# Editing a nanobody against a DUF6953 family protein

The target is a DUF6953 family protein from Mycobacteriales.

Target sequence: MSTTKEDIACWMIKQFDDQRTISQYAMVTRIKKTFGPEWVYKNENGNPAIHKGVLAEFRKLHNGSIVWDKSYRQWKDTRNKEN

Starting nanobody, numbered sequentially: EVQLVESGGGVVQPGGSLRLSCVASRIILSNNPMAWYRQTPGNQRDWLATILSSGRVAYADSVKGRFTVSRDNAKNTVYLQMNSLRPEDTALYYCRDIRTGYWGQGTLVTVSS

Here is the predicted structure of the unmutated complex.
């Protein structure tokens, strides 16, 4: 039974249950450790990056509610967690 | 304002089954990703499953093969079918709208002999 892009994207959403902000570096490290190196790569600028299909599924799940901050290379969860 | 209401919790013996419901108001859940979580006292909420827009469901390893998520768009409802229940499944169960982050109030499941 192999891991899918959707599985990893769901897991990425879960990472924000306890943190409002997660850097790209931290997320890449967690994905590599949890799911293996085939889901991460170094982009053209030498920076750690997540499989593009996983990112696409992640964006579909949150639909903009987890915002990318390019200046700090991190995601910020803007959802209401106090329900 | 979005409201999610879980129901169907109760007391069952080990090996039993329960079906939980999560009904949404003031939003249309059709093809909206929804998740189920559970929480025991003093612990963080544990993710169990997410039903995707496509209808595919991702499960946590701890519940694969025992729990099934389905959706009835006509009733604006997501279900969690729980089979082969164990005492460690005792928890408060929540549904969550992934996109807004809103939680339901929770429904209590107790598995004891």
């Amino acid at each position: 039974m192999s891991t899918t892009k959707e599985d990893i994207a769901c897991w990425m959403i879960k990472q924000f249950d306890d943190q409002r902000t997660i850097s790209q570096y931290a997320m890449v490290t967690r994905i590599k450790k949890t799911f293996g190196p085939e889901w991460v790569y170094k982009n053209e600028n030498g920076n750690p990056a997540i499989h593009k299909g996983v990112l696409a599924e992640f964006r579909k799940l949150h639909n903009g509610s987890i915002v990318w901050d390019k200046s700090y290379r991190q995601w910020k969860d803007t959802r209401n967690k106090e329900n | 304002e979005v409201q999610l209401v879980e129901s169907g919790g109760g007391v069952v013996q080990p090996g039993g089954s329960l079906r939980l419901s999560c009904v949404a108001s003031r939003i249309i859940l059709s093809n909206n990703p929804m998740a189920w979580y559970r929480q025991t006292p003093g612990n963080q909420r544990d993710w169990l499953a997410t039903i995707l827009s496509s209808g595919r469901v991702a499960y946590a390893d701890s519940v694969k093969g025992r729990f099934t998520v389905s959706r009835d768009n006509a009733k604006n409802t997501v279900y969690l079918q729980m089979n082969s229940l164990r005492p460690e499944d005792t928890a408060l169960y929540y549904c969550r709208d992934i996109r807004t982050g809103y939680w339901g109030q929770g429904t209590l499941v107790t598995v004891s002999s």

Every structure and binding outcome here is computed, not measured.

## Trial 1

What do T50Y, I98Y and R99D do together? In CDR2, T50 rests on target C10. In CDR3, I98 meets target I13 and R79, while R99 contacts target K60 through N63 and S65.

Prediction: The variant is far less likely to bind, by the model, than the starting design, which serves as the reference. No reliable pose emerges. Crowding by the tyrosines or the charge reversal could be responsible.

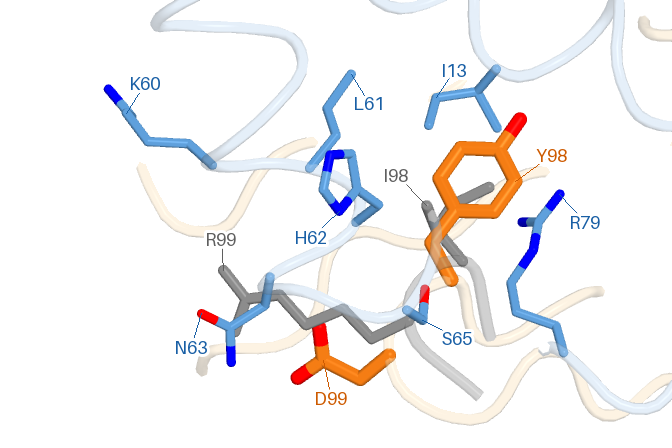
R99D and I98Y overlaid on the reference pose near target I13, L61 and R79, with old side chains gray, new ones orange and target residues blue. Here and below, any dashes link polar atoms that lie close in one sampled model; the discussion ignores those that don't recur across predictions.

## Trial 2

What about I98P, R99H and T100I? I98 and R99 form backbone hydrogen bonds to target R79 and S65 respectively, while T100 grazes target R79 and N80.

Prediction: This design greatly underperforms in silico, and its placement is uncertain. Proline restricts the backbone and lacks an amide hydrogen, so it may distort CDR3, though it is not tested alone.

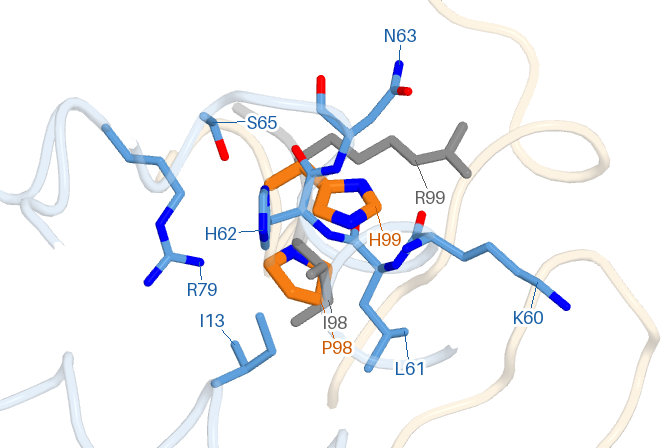
R99H and I98P overlaid on the reference pose near target I13, S65 and R79.

## Trial 3

How do T50Y, R99W and T100N fare? T50 touches target C10, R99 hydrogen-bonds to the backbone of target K60 and L61, and T100 makes little contact.

Prediction: They are inferior by the score. With no dependable pose, poor fit of the two aromatic side chains is only a guess.

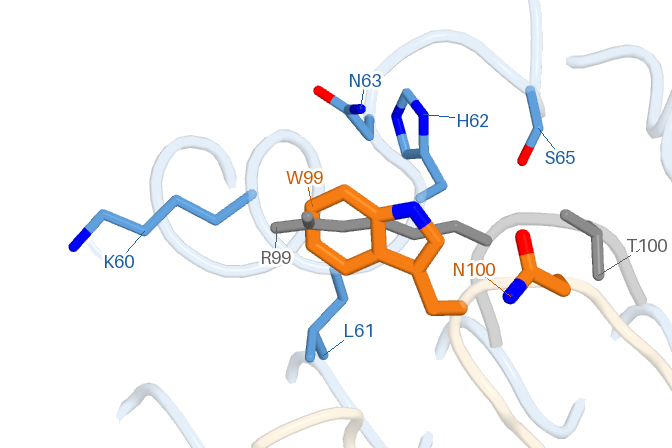
R99W and T100N with target K60 through N63 and S65.

## Trial 4

What happens with P33F, in CDR1, where proline lies against target L61?

Prediction: The edit underperforms in silico and leaves the binding mode unresolved. Phenylalanine suits leucine chemically but may be too large here.

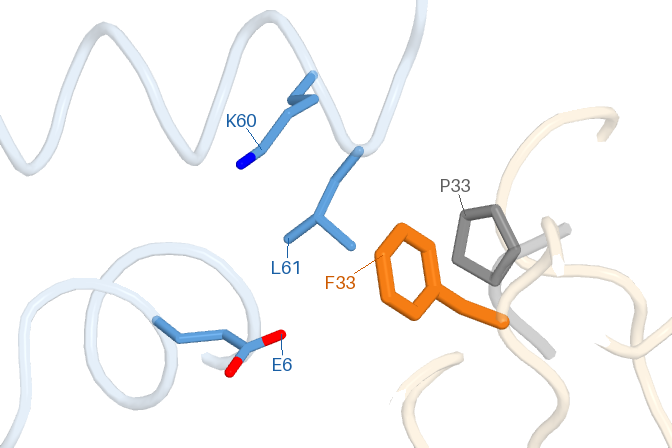
P33F with target E6, K60 and L61.

## Trial 5

What follows from R96W and G101N? R96 forms a salt bridge with target D17 but sits near positively charged target R79. G101 brushes target R79 and N80.

Prediction: By the model, the pair is much less likely to bind. No clear pose forms, perhaps because the salt bridge is forfeited or the loop needs glycine's flexibility.

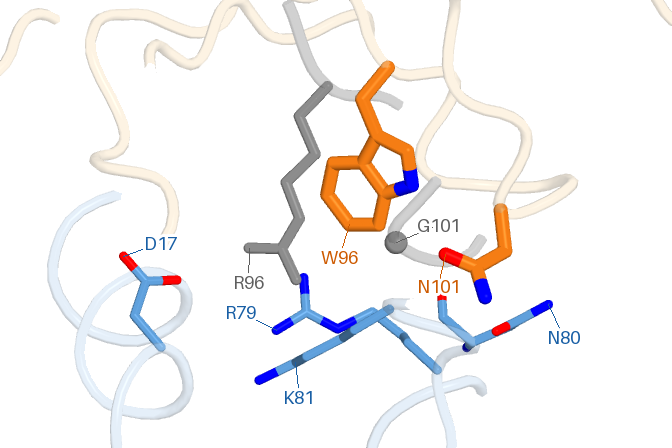
R96W and G101N with target D17, R79 and N80.

## Trial 6

How do L52A, I98A and Y102S compare? L52 lies against target E6, C10 and L61, I98 against target I13, and Y102 against target N80 and N83.

Prediction: The result is far inferior by the score, with no trustworthy placement. Shrinking all three side chains probably removes too much packing surface.

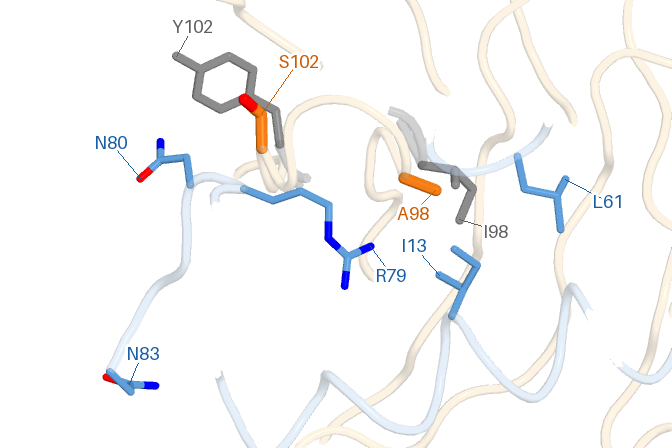
I98A and Y102S with target I13, N80 and N83.

## Trial 7

What comes of P33A, S54H and T100F? P33 rests on target L61, S54 has no consistent partner, and T100 skims target R79 and N80.

Prediction: This variant outperforms in silico and becomes the reference. F100 makes a backbone-to-backbone hydrogen bond with target N80, while A33 and H54 only graze target L61 and E6 respectively. R99 loses its hydrogen bonds to target K60 and L61 and its packing against target H62. CDR3 may settle more favorably, but no single edit can be credited.

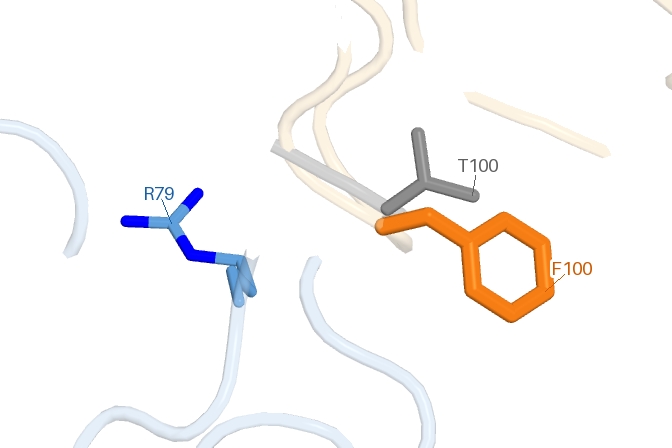
T100F with target R79.

## Trial 8

What does R96D do? The arginine pairs with target D17, yet lies near the like charges of target R79 and K81.

Prediction: It underperforms heavily in silico, without a convincing pose. Together with trial 5, this suggests that pairing with target D17 matters more than relieving the nearby repulsion.

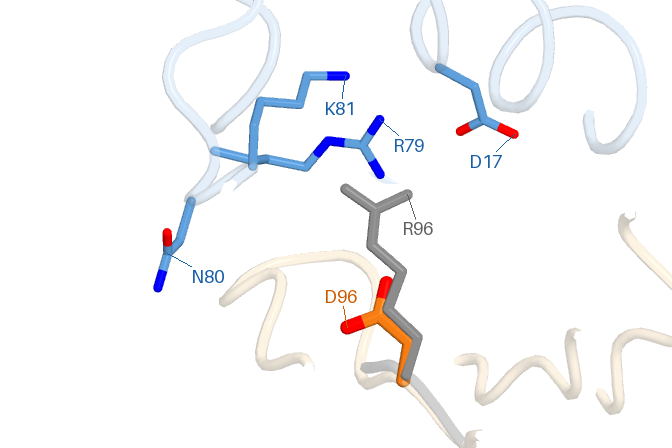
R96D overlaid on the reference pose near target D17, R79 and K81.

## Trial 9

How about R56H with F100W? R56 hydrogen-bonds to target T4, leans on target T4 and E6, and forms a salt bridge with target D7. F100 bonds through its backbone to target N80.

Prediction: The pair is superior by the score, and both edits carry forward. H56 lies against target E6 and hydrogen-bonds to target D7, while W100 keeps the backbone bond. Compact histidine may fit this acidic helix better.

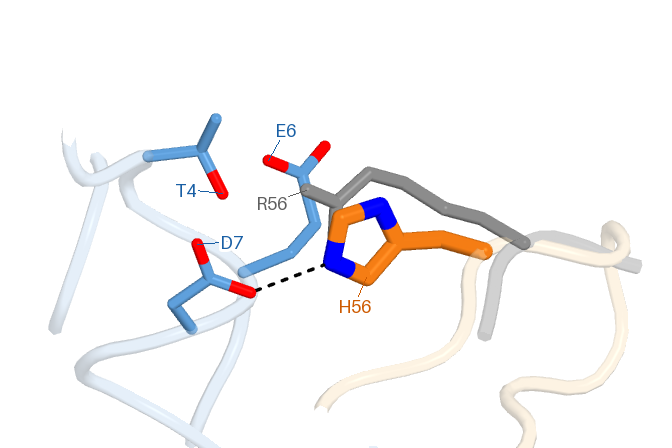
R56H with target T4, E6 and D7.

## Trial 10

What if H56R alone replaces the histidine touching target E6 and D7?

Prediction: Binding becomes far less likely, by the model. R56 hydrogen-bonds to target T4 and forms salt bridges with target E6 and D7. H54 gains a hydrogen bond to target E6, while L52 loses contact with target L61. The added polar contacts do not explain the decline, but the result points to histidine as the useful edit in trial 9.

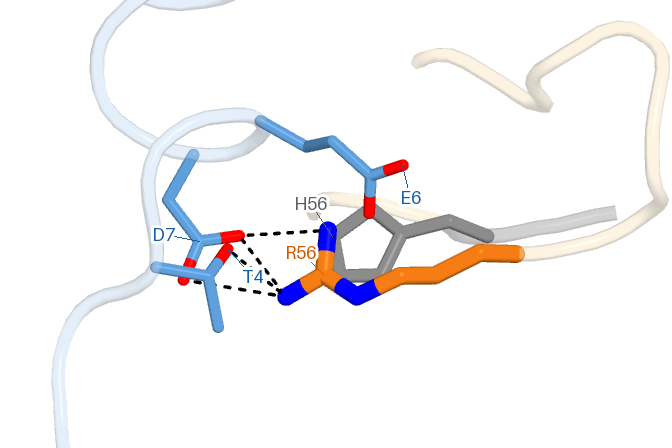
H56R with target T4, E6 and D7.

## Trial 11

What is the effect of L52I, where leucine touches target E6, C10 and L61?

Prediction: The variant is more likely to bind, by the model, and is the new reference. I52 keeps its contacts with target E6 and L61 but not C10. Branching nearer the backbone may steady CDR2, though the contacts alone do not explain the gain.

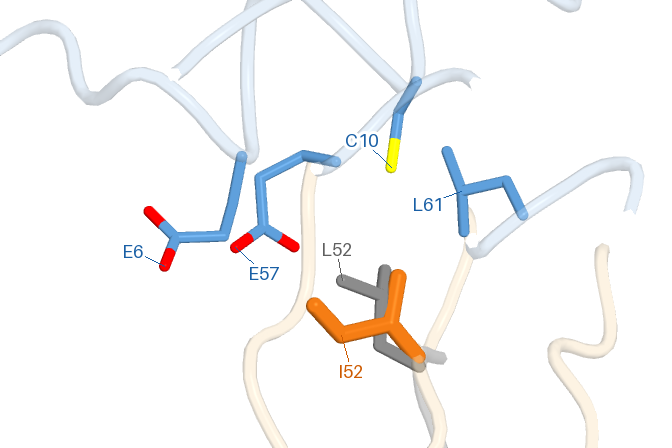
L52I with target E6, C10 and L61.

## Trial 12

With I52 in place, how does H56R fare? H56 still contacts target E6 and D7.

Prediction: It is far inferior by the score. R56 reaches target T4, rests on target E6 and pairs with target D7. The preference for histidine may therefore reflect shape or lower flexibility rather than charge.

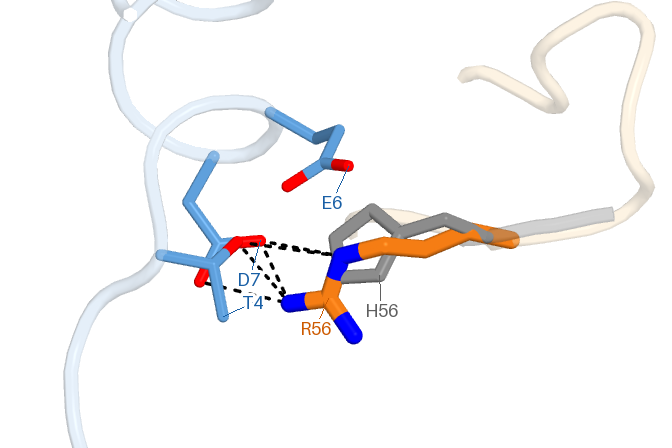
H56R beside target T4, E6 and D7.

## Trial 13

What do H56R, A58I and W100F yield? H56 meets target E6 and D7, A58 sits on target C10, and W100 now only brushes target R79 and N80.

Prediction: The design is about level in silico, so the reference stands. R56 bonds to target T4, E6 and D7, I58 rests on target C10, and F100 makes the backbone bond to target N80. Fuller hydrophobic packing by I58 may offset the arginine's cost.

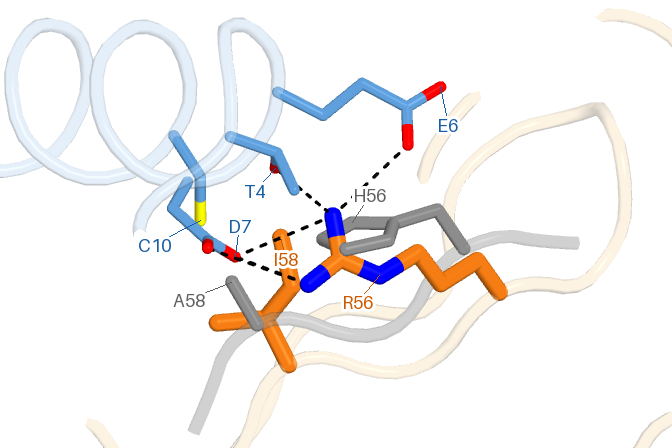
H56R and A58I with target E6, D7 and C10.

## Trial 14

How do T50N, I98L and R99I perform? T50 touches target C10, I98 meets target I13, L61 and R79, and R99 contacts target N63 and S65.

Prediction: They underperform by a wide margin in silico. No pose is reliable enough to show why, although all three edits reshape contacting side chains.

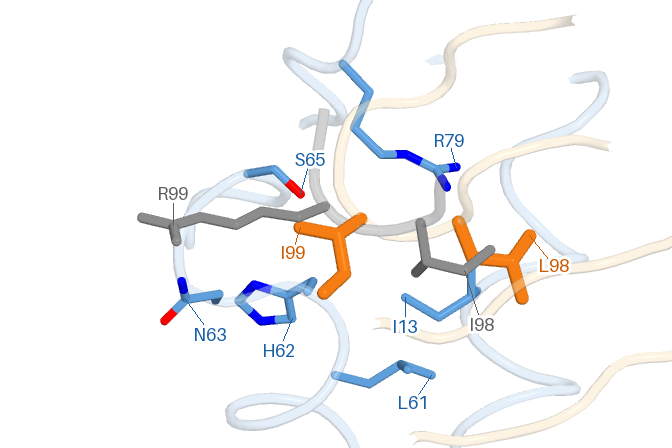
R99I and I98L with target I13, L61, N63 and S65.

## Trial 15

What results from I52V and I98F? Both isoleucines touch target L61, with I52 also on target E6 and I98 on target I13.

Prediction: By the score, the pair is greatly inferior. V52 retains only target L61. F98 keeps target I13 and its backbone bond to target R79, but loses target L61. Either change could loosen the fit.

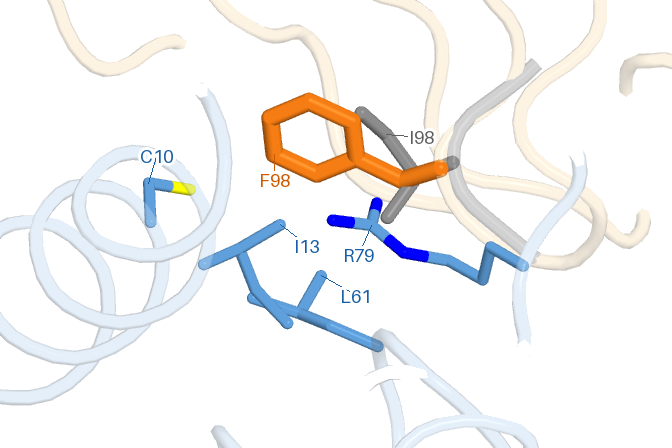
I98F with target I13, L61 and R79.

## Trial 16

What do H56R and W100F do with A58 unchanged? H56 engages target E6 and D7, and W100 skims target R79 and N80.

Prediction: This variant is much less likely to bind, by the model. R56 contacts target T4, E6 and D7, and F100 bonds to the backbone of target N80. Trial 13 differs only by A58I, so isoleucine appears to compensate there, plausibly by covering target C10 better.

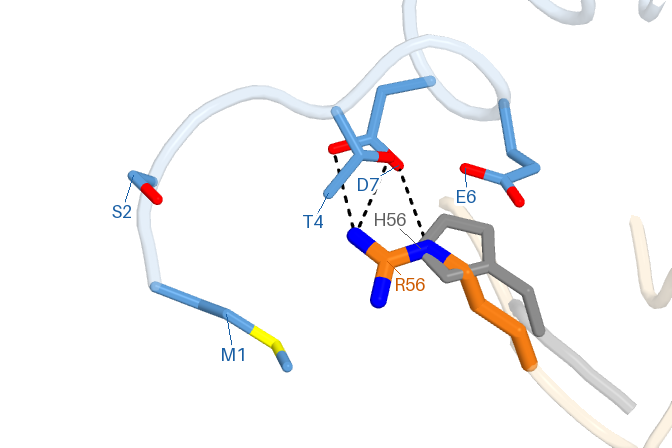
H56R with target S2, T4, E6 and D7.

## Trial 17

What happens with I98L, R99P and G101L? I98 contacts target I13, L61 and R79, R99 meets target N63 and S65, and G101 grazes target R79 and N80.

Prediction: The combination underperforms severely in silico and has no settled pose. Adding proline while removing glycine may deny CDR3 its binding shape.

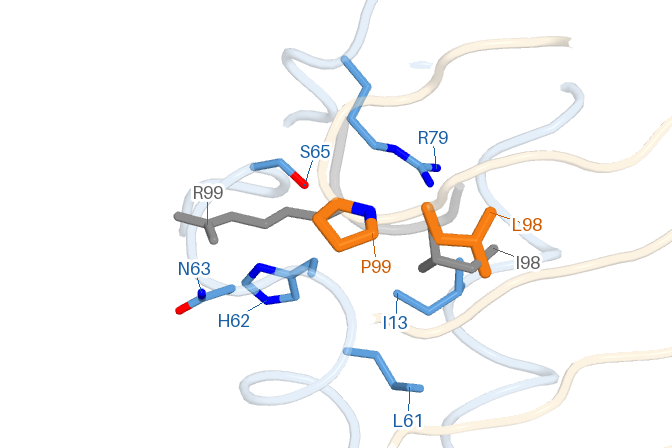
I98L and R99P overlaid on the reference pose near target I13, S65 and R79.

## What does this target want from a binder?

The best design comes from trial 11 and carries P33A, L52I, S54H, R56H and T100W. It is far superior to the start by the score, with a confidently predicted interface.

Final sequence: EVQLVESGGGVVQPGGSLRLSCVASRIILSNNAMAWYRQTPGNQRDWLATIISHGHVAYADSVKGRFTVSRDNAKNTVYLQMNSLRPEDTALYYCRDIRWGYWGQGTLVTVSS

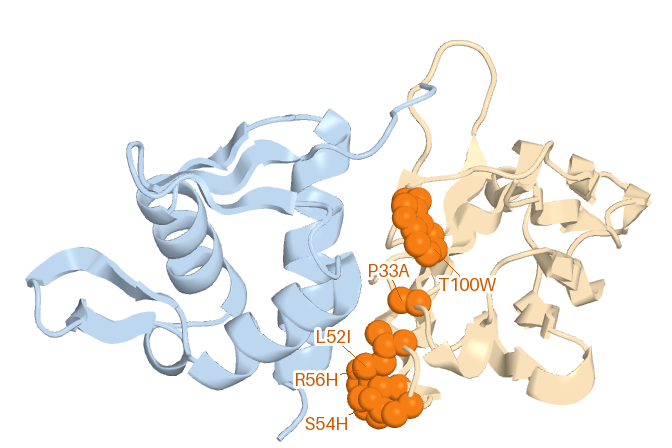
The final complex, with the target pale blue, the binder pale orange and side chains that differ from the start as orange spheres.

The predictions favor closely fitted, mostly nonpolar packing on the target's helices: binder I52 on target E6 and L61, I98 on target I13 and L61, and T50 and A58 on target C10. Isoleucine at binder position 58 helps alongside R56 and F100, but is untested with H56.

Among polar contacts, they favor binder H56 at target D7 and R96 at target D17, with the CDR3 backbone bonding to target R79 and S65. Framework residues Y37, W47 and W103 meet target D17, K14 and E82 respectively, though no trial tests them.

In the binder, the predictions disfavor arginine at 56 despite its salt bridges, aspartate at 96 and phenylalanine at 33. Every variant altering T50, I98, R99 or G101 also underperforms in silico, although those edits always come in combinations.